User: The target, an outer membrane protein from Acetobacter, presents strands and loops where polar backbone groups lie beside greasy side chains. How can a minibinder satisfy both?

Target: MADDVTTVSTNTSWTNYNGGGTQSTDTPPDNATAGLGTGPTLNVTNGALLKIAGYLNLNAATINITDGATVSVVPGFLGAGGDITNAAGGTINIDGGTLTVSNQFNGNQAVYNITNGTLSVGNDFNGNQAVYNIYKGGVLGPVRS

Starting binder: MILLKKEIYELRDEDGTEYILNVYKYEDDDEDMYTIKIFNKDGSKPDKLPFIEVDDDDELIIR

Advisor: The starting design pairs its third and fourth strands with target strands through backbone hydrogen bonds and lays side chains across them. The structures are computed, so every effect on binding is a prediction, not a measurement. Binder positions run to 63; all higher numbers here belong to the target.

User: The first trial is Lys6→Glu + Thr17→Ser. What happens?

Advisor: Predicted affinity stays about level. These positions, on the binder's first and second strands, make no lasting target contact before or after. The starting design remains the parent sequence, the best so far, on which the next trial builds.

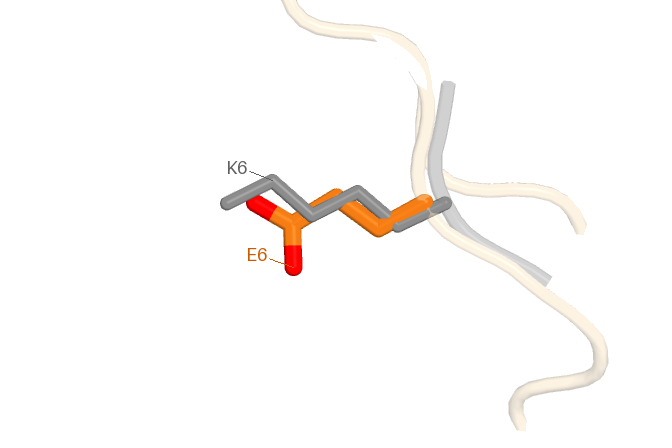
Lys6→Glu is shown with the old side chain gray and the new orange; target residues, blue in close-ups, are too distant to appear. In every panel, a dashed line is a polar contact in that particular model; the text counts only contacts that most of the models share.

User: What about Glu31→Asp + Thr35→Gln + Asp47→Thr?

Advisor: Together they are expected to help, and all enter the parent sequence. On strand three, Gln35 keeps threonine's hydrogen bond to target Asn133 and also reaches Val131, while the shorter Asp31 loses steady contact with Tyr135. In the loop, Asp47 only grazes target Asn123, whereas Thr47 forms a backbone hydrogen bond with Phe125. Binder Lys48 also gains a salt bridge to Asp124. A better seated loop may contribute, but no mutation is isolated.

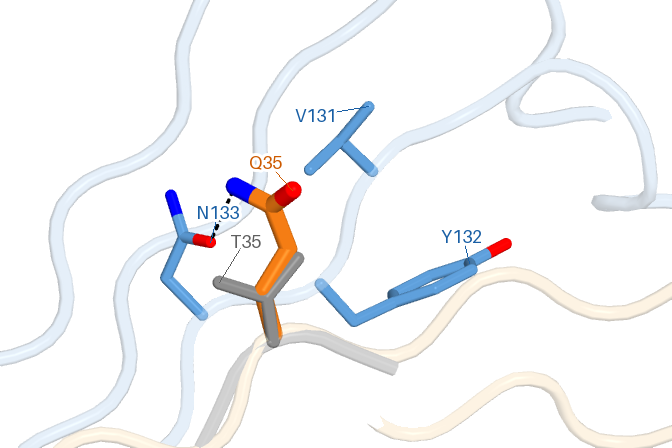
Thr35→Gln appears with target Val131, Tyr132 and Asn133.

User: And Asp32→Ile?

Advisor: Predicted affinity rises, so Ile32 is kept. Aspartate at this strand-three position brushes target Tyr135, and isoleucine only skims Ile134 through Lys136. The benefit may be indirect: isoleucine favors strand geometry, and binder Asp58 gains a salt bridge to Lys136.

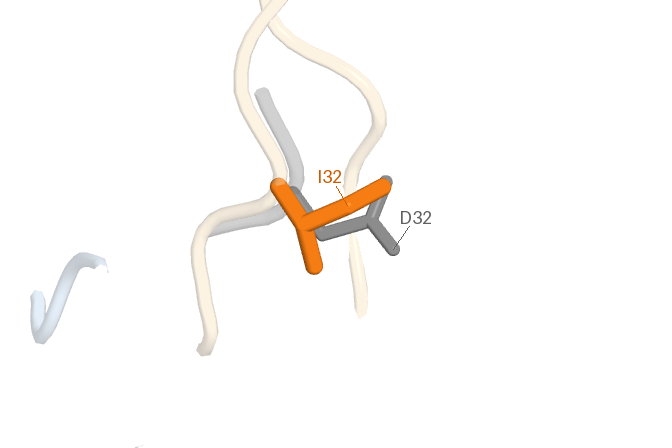
Asp32→Ile is shown with no target residue near enough to draw.

User: What does Asp55→Glu do?

Advisor: Little change is predicted, and the parent sequence stands. Either acid at this strand-four position sits at the fringe of target Lys136 and Gly137.

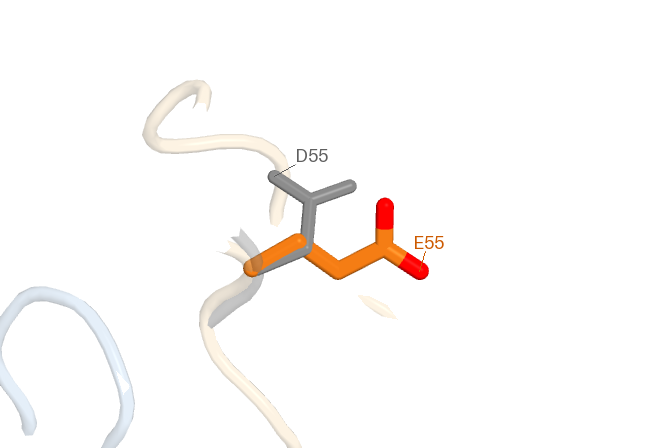
Asp55→Glu appears without any target residue in drawing range.

User: And the same exchange next door, Asp56→Glu?

Advisor: It is expected to be neutral, so Asp56 stays. This loop residue's backbone hydrogen bond to target Lys136 survives the longer side chain.

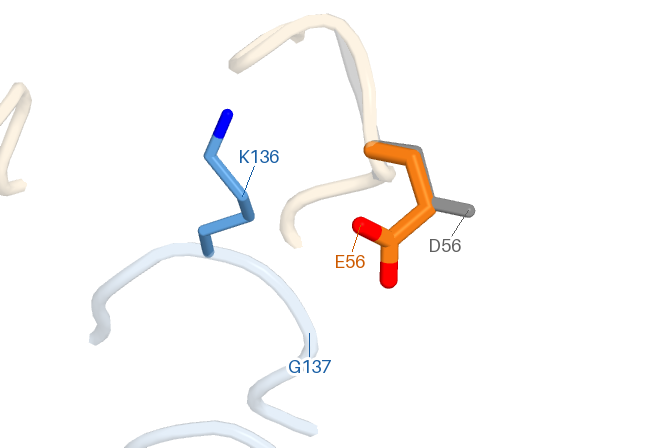
Asp56→Glu is drawn beside target Lys136 and Gly137.

User: How does Asp55→Asn fare?

Advisor: Predicted affinity hardly moves, and Asp55 remains. The neutral amide has the same marginal contact with target Lys136 and Gly137, suggesting that charge matters little here.

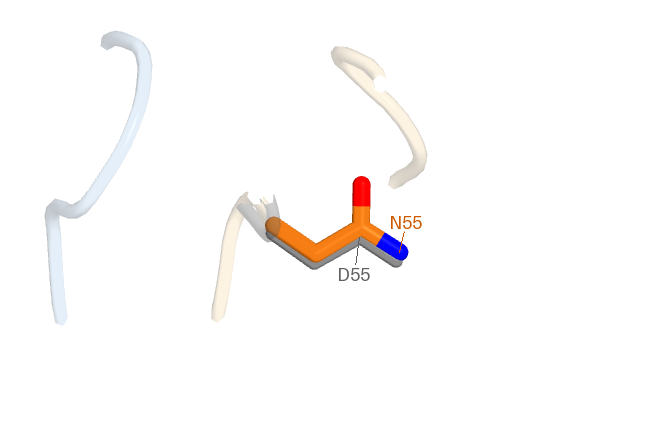
Asp55→Asn is shown with no target residue close enough to include.

User: What about Asp58→Leu?

Advisor: The prediction is about even, leaving the parent sequence unchanged. On strand five, a salt bridge to target Lys136 gives way to nonpolar contact with that lysine. Binder Asp56 also settles against Lys136, while Asp28 loses its hydrogen bond to Tyr135. Gains and losses may cancel.

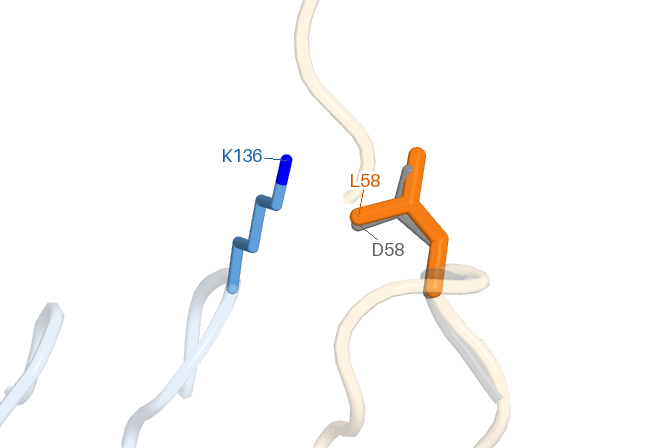
Asp58→Leu appears with target Lys136.

User: And Ile32→Val + Met33→Ile?

Advisor: Predicted affinity holds steady, and neither is kept. Val32 stays peripheral, and Ile33 rests on target Asn133 and Tyr135 as methionine does, so these hydrophobic replacements seem tolerated. Elsewhere, binder Ile52 gains contact with Ile134, and Asp28 loses its Tyr135 hydrogen bond.

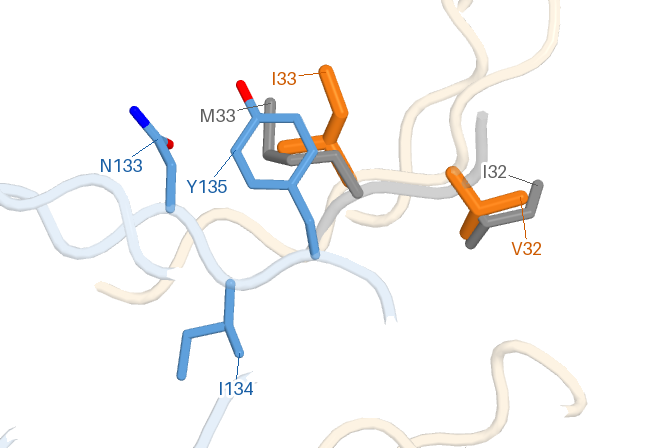
Ile32→Val + Met33→Ile is shown with target Asn133, Ile134 and Tyr135.

User: What comes of Asp31→Tyr + Ile38→Met + Leu49→Asp?

Advisor: This set is expected to hurt and is dropped. Loop residue Leu49 covers target Val121, Phe125, Leu140 and Gly141; aspartate retains only Phe125. Met38 keeps Phe125 but loses Tyr132, while position 31 still meets Tyr135. The loop loses Thr47's backbone bond and the contacts of Pro46 and Lys48 with Asp124, although Lys45 now pairs with that acid. Placing charge on a greasy patch is a plausible cause, though not isolated.

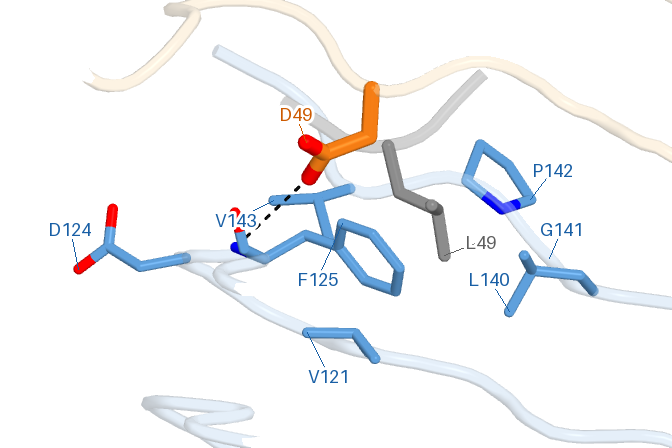
Leu49→Asp is shown with target residues including Val121, Phe125 and Leu140.

User: How about Glu53→Leu + Val54→Tyr?

Advisor: Predicted affinity falls, so the parent sequence stands. Val54 nestles against target Ile134, Tyr135 and Lys136, bonding through its backbone to Gly137 and Gly138. Tyr54 instead lies on Val139, while position 53 moves from Val139 to backbone pairing with Leu140. Strand four appears to slip, perhaps because the ring cannot fit valine's space.

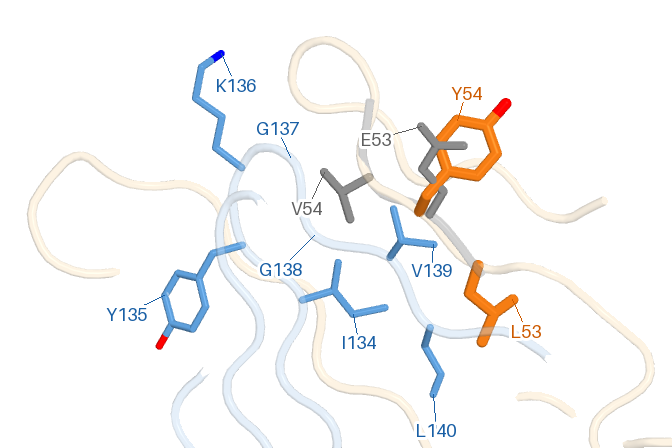
Glu53→Leu + Val54→Tyr appears along target Ile134 through Leu140.

User: And Lys37→Glu?

Advisor: No real change is expected, and Lys37 stays. This strand-three lysine only skirts target Ala130 and Val131, and glutamate just Ala130, which may explain why reversing the charge is tolerated.

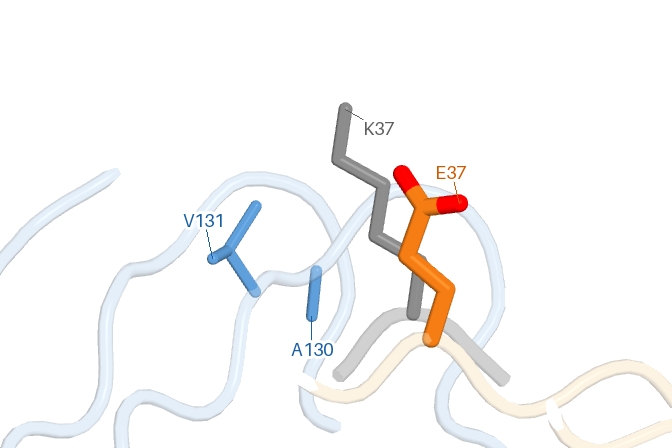
Lys37→Glu is drawn with target Ala130 and Val131.

User: What does Pro46→Arg + Phe51→Tyr do?

Advisor: Predicted affinity rises, and both join the parent sequence. In the loop, Arg46 lies against target Asp124 and Asn126 as proline does, while the ring at 51 shifts from Pro142 to Val139. A positive charge near Asp124 could help, as could the relocated ring; this trial cannot separate them.

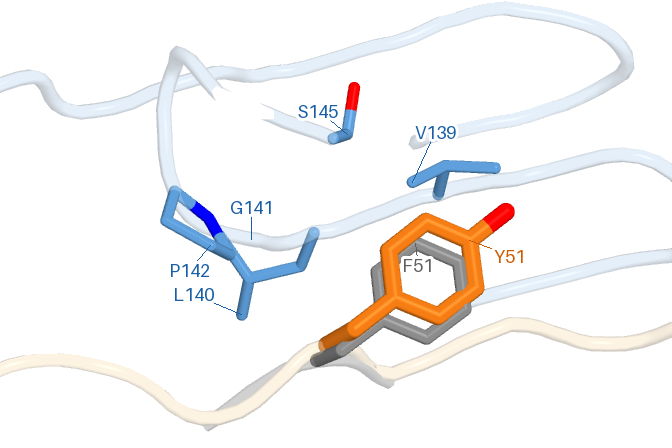
Phe51→Tyr appears with target Val139 through Pro142 and Ser145.

User: And Arg46→Leu + Thr47→Leu + Pro50→Gln?

Advisor: These are expected to hurt badly and are discarded. In the parent sequence, Arg46 meets target Asp124 and Asn126, Thr47 bonds to Phe125's backbone, and Pro50 lightly touches Leu140 through Pro142. The variant cannot be placed reliably on the target, so its contacts offer no explanation. An altered loop shape is one possibility.

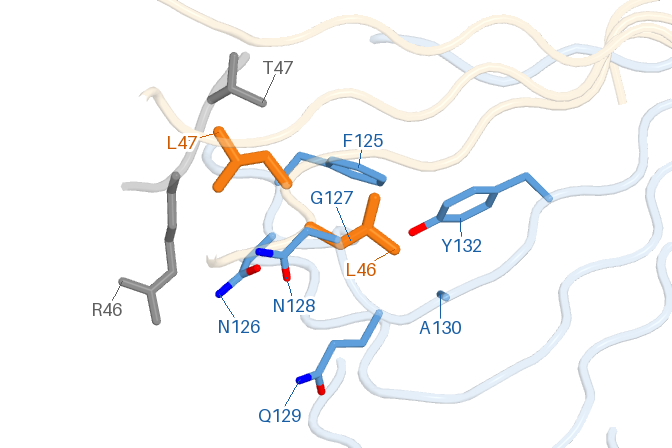
Arg46→Leu + Thr47→Leu is overlaid on the earlier design's pose, near target Phe125 through Ala130 and Tyr132.

User: What about Tyr34→Gly + Lys37→Asn + Asp56→Asn?

Advisor: Predicted affinity falls steeply, and none is kept. The contacts hardly explain it: positions 34 and 56 retain their backbone bonds to target Ile134 and Lys136, and 37 stays marginal. Binder Ile36 gains Tyr132 and takes over Leu140 from Ile52. Flexible glycine may destabilize strand three, but that is an inference.

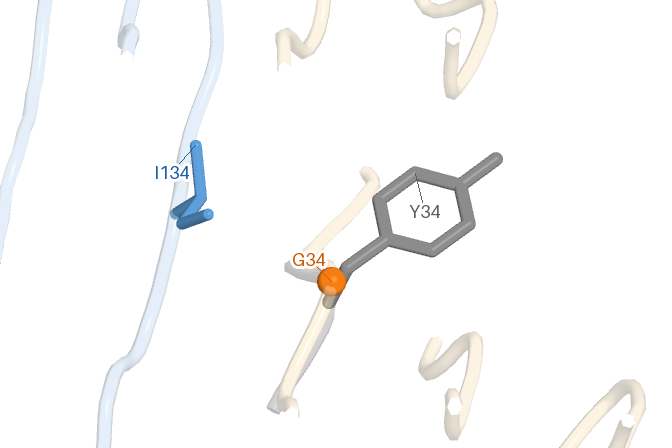
Tyr34→Gly is shown beside target Ile134.

User: How does Lys48→Ala fare?

Advisor: It is expected to help, and Ala48 enters the parent sequence. Lysine touches target Asn123 and forms a salt bridge with Asp124; alanine merely grazes Phe125, while neighboring Leu49 gains Pro142. Exposed salt bridges often contribute little, and the smaller residue may let the loop settle.

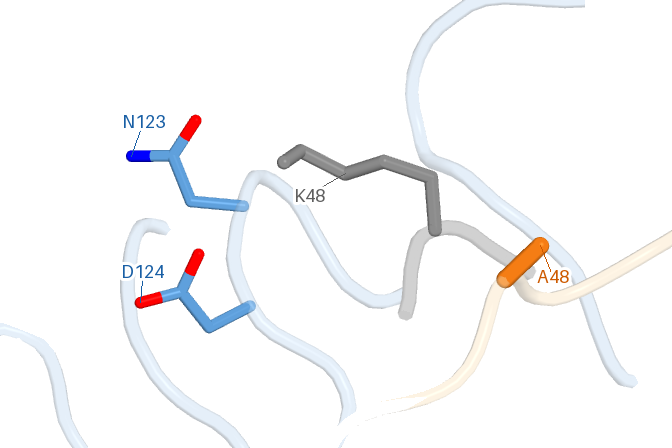
Lys48→Ala appears with target Asn123 and Asp124.

User: And Gly43→Tyr + Ser44→Ala?

Advisor: Predicted affinity falls, so both are dropped. Gly43's backbone hydrogen bond to target Asn128 gives way to glancing contact with Asn128 and Gln129, and position 44 loses its faint touch on Asn128. This loop may need a conformation that glycine adopts more easily.

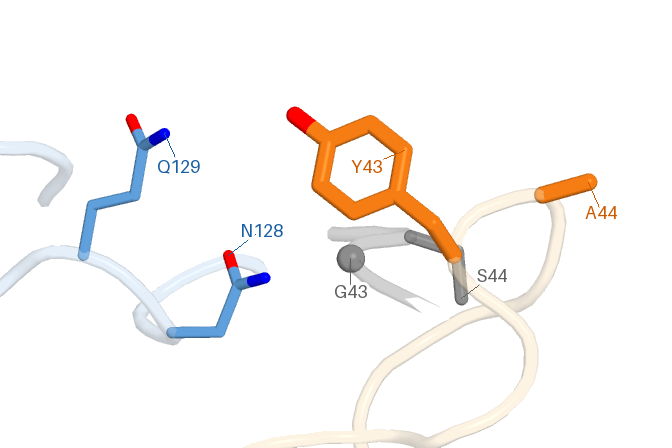
Gly43→Tyr + Ser44→Ala is shown near target Asn128 and Gln129, with the old binder overlaid on the new pose.

User: What happens with Asp28→Glu + Met33→Phe + Leu49→Arg?

Advisor: The combination is expected to hurt, and the parent sequence stands. Arg49 trades leucine's hydrophobic contacts for a hydrogen bond to target Gly122's backbone. Glu28 loses aspartate's hold on Tyr135, while Phe33 keeps methionine's partners. Thr47's backbone pairing also goes. Both charges tried at 49 accompany predicted losses, suggesting a nonpolar preference, though neither is tested alone.

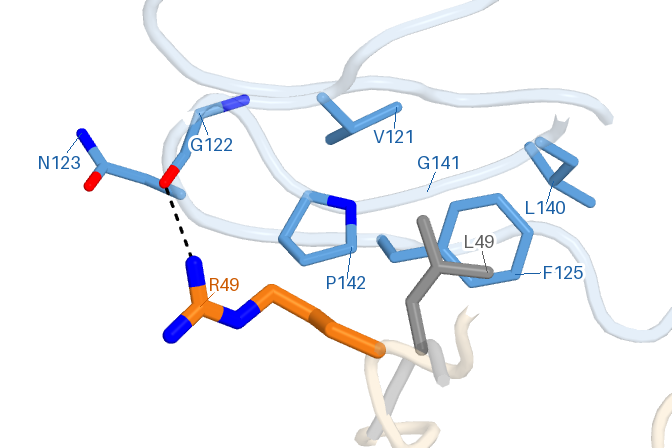
Leu49→Arg appears with target residues including Val121, Gly122, Phe125 and Leu140.

User: And Asp31→Tyr alone?

Advisor: Predicted affinity is essentially unchanged, so Asp31 stays. Either residue leans on target Tyr135. This points toward Ile38→Met or Leu49→Asp as the problem in the earlier trial containing this mutation.

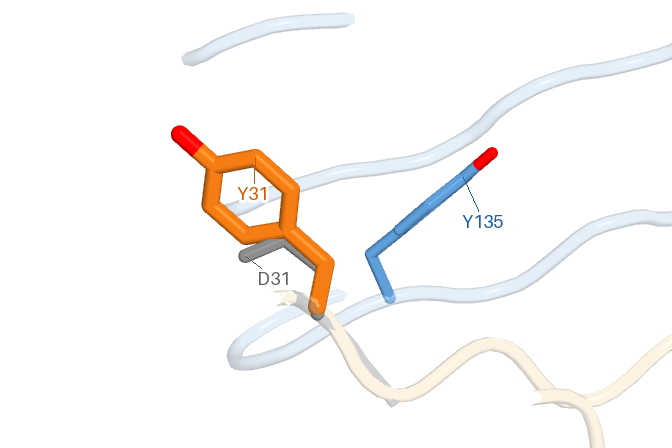
Asp31→Tyr is drawn beside target Tyr135.

User: Which design comes out best?

Advisor: The one carrying Glu31→Asp + Asp32→Ile + Thr35→Gln + Pro46→Arg + Asp47→Thr + Lys48→Ala + Phe51→Tyr. It is predicted to bind far better than the start, with a confidently modelled interface.

Best sequence: MILLKKEIYELRDEDGTEYILNVYKYEDDDDIMYQIKIFNKDGSKRTALPYIEVDDDDELIIR

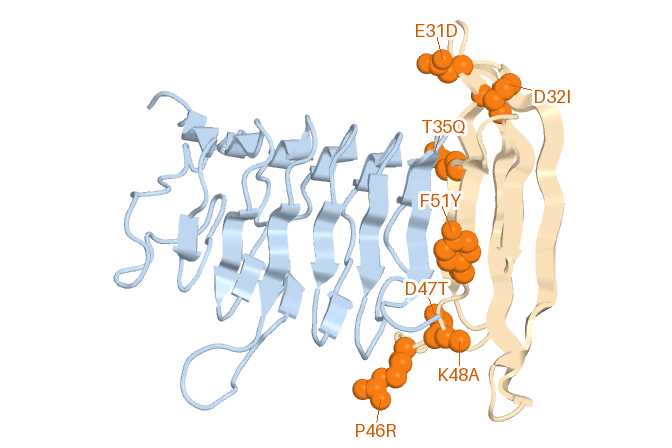
The whole complex shows the target pale blue, the binder pale orange and side chains differing from the start as orange spheres.

User: What does this target want from a binder?

Advisor: The predictions favor backbone pairing through binder Tyr34, Ile36, Thr47, Ile52 and Val54, supported by nonpolar side chains: Leu49 on the target patch around Phe125 and Leu140, Ile38 on Phe125, and Ile52 and compact Val54 against Ile134. Around these sit polar partners: Asp28 for target Tyr135, Gln35 for Asn133, Arg46 for Asp124 and Asp58 for Lys136, though leucine also serves at 58. They also favor a branched hydrophobic residue at 32 and alanine over lysine at 48.

On the less certain evidence of combined mutations, they disfavor charge at 49, bulk at 43 or 54, glycine at 34, and replacing Arg46, Thr47 and Pro50 together.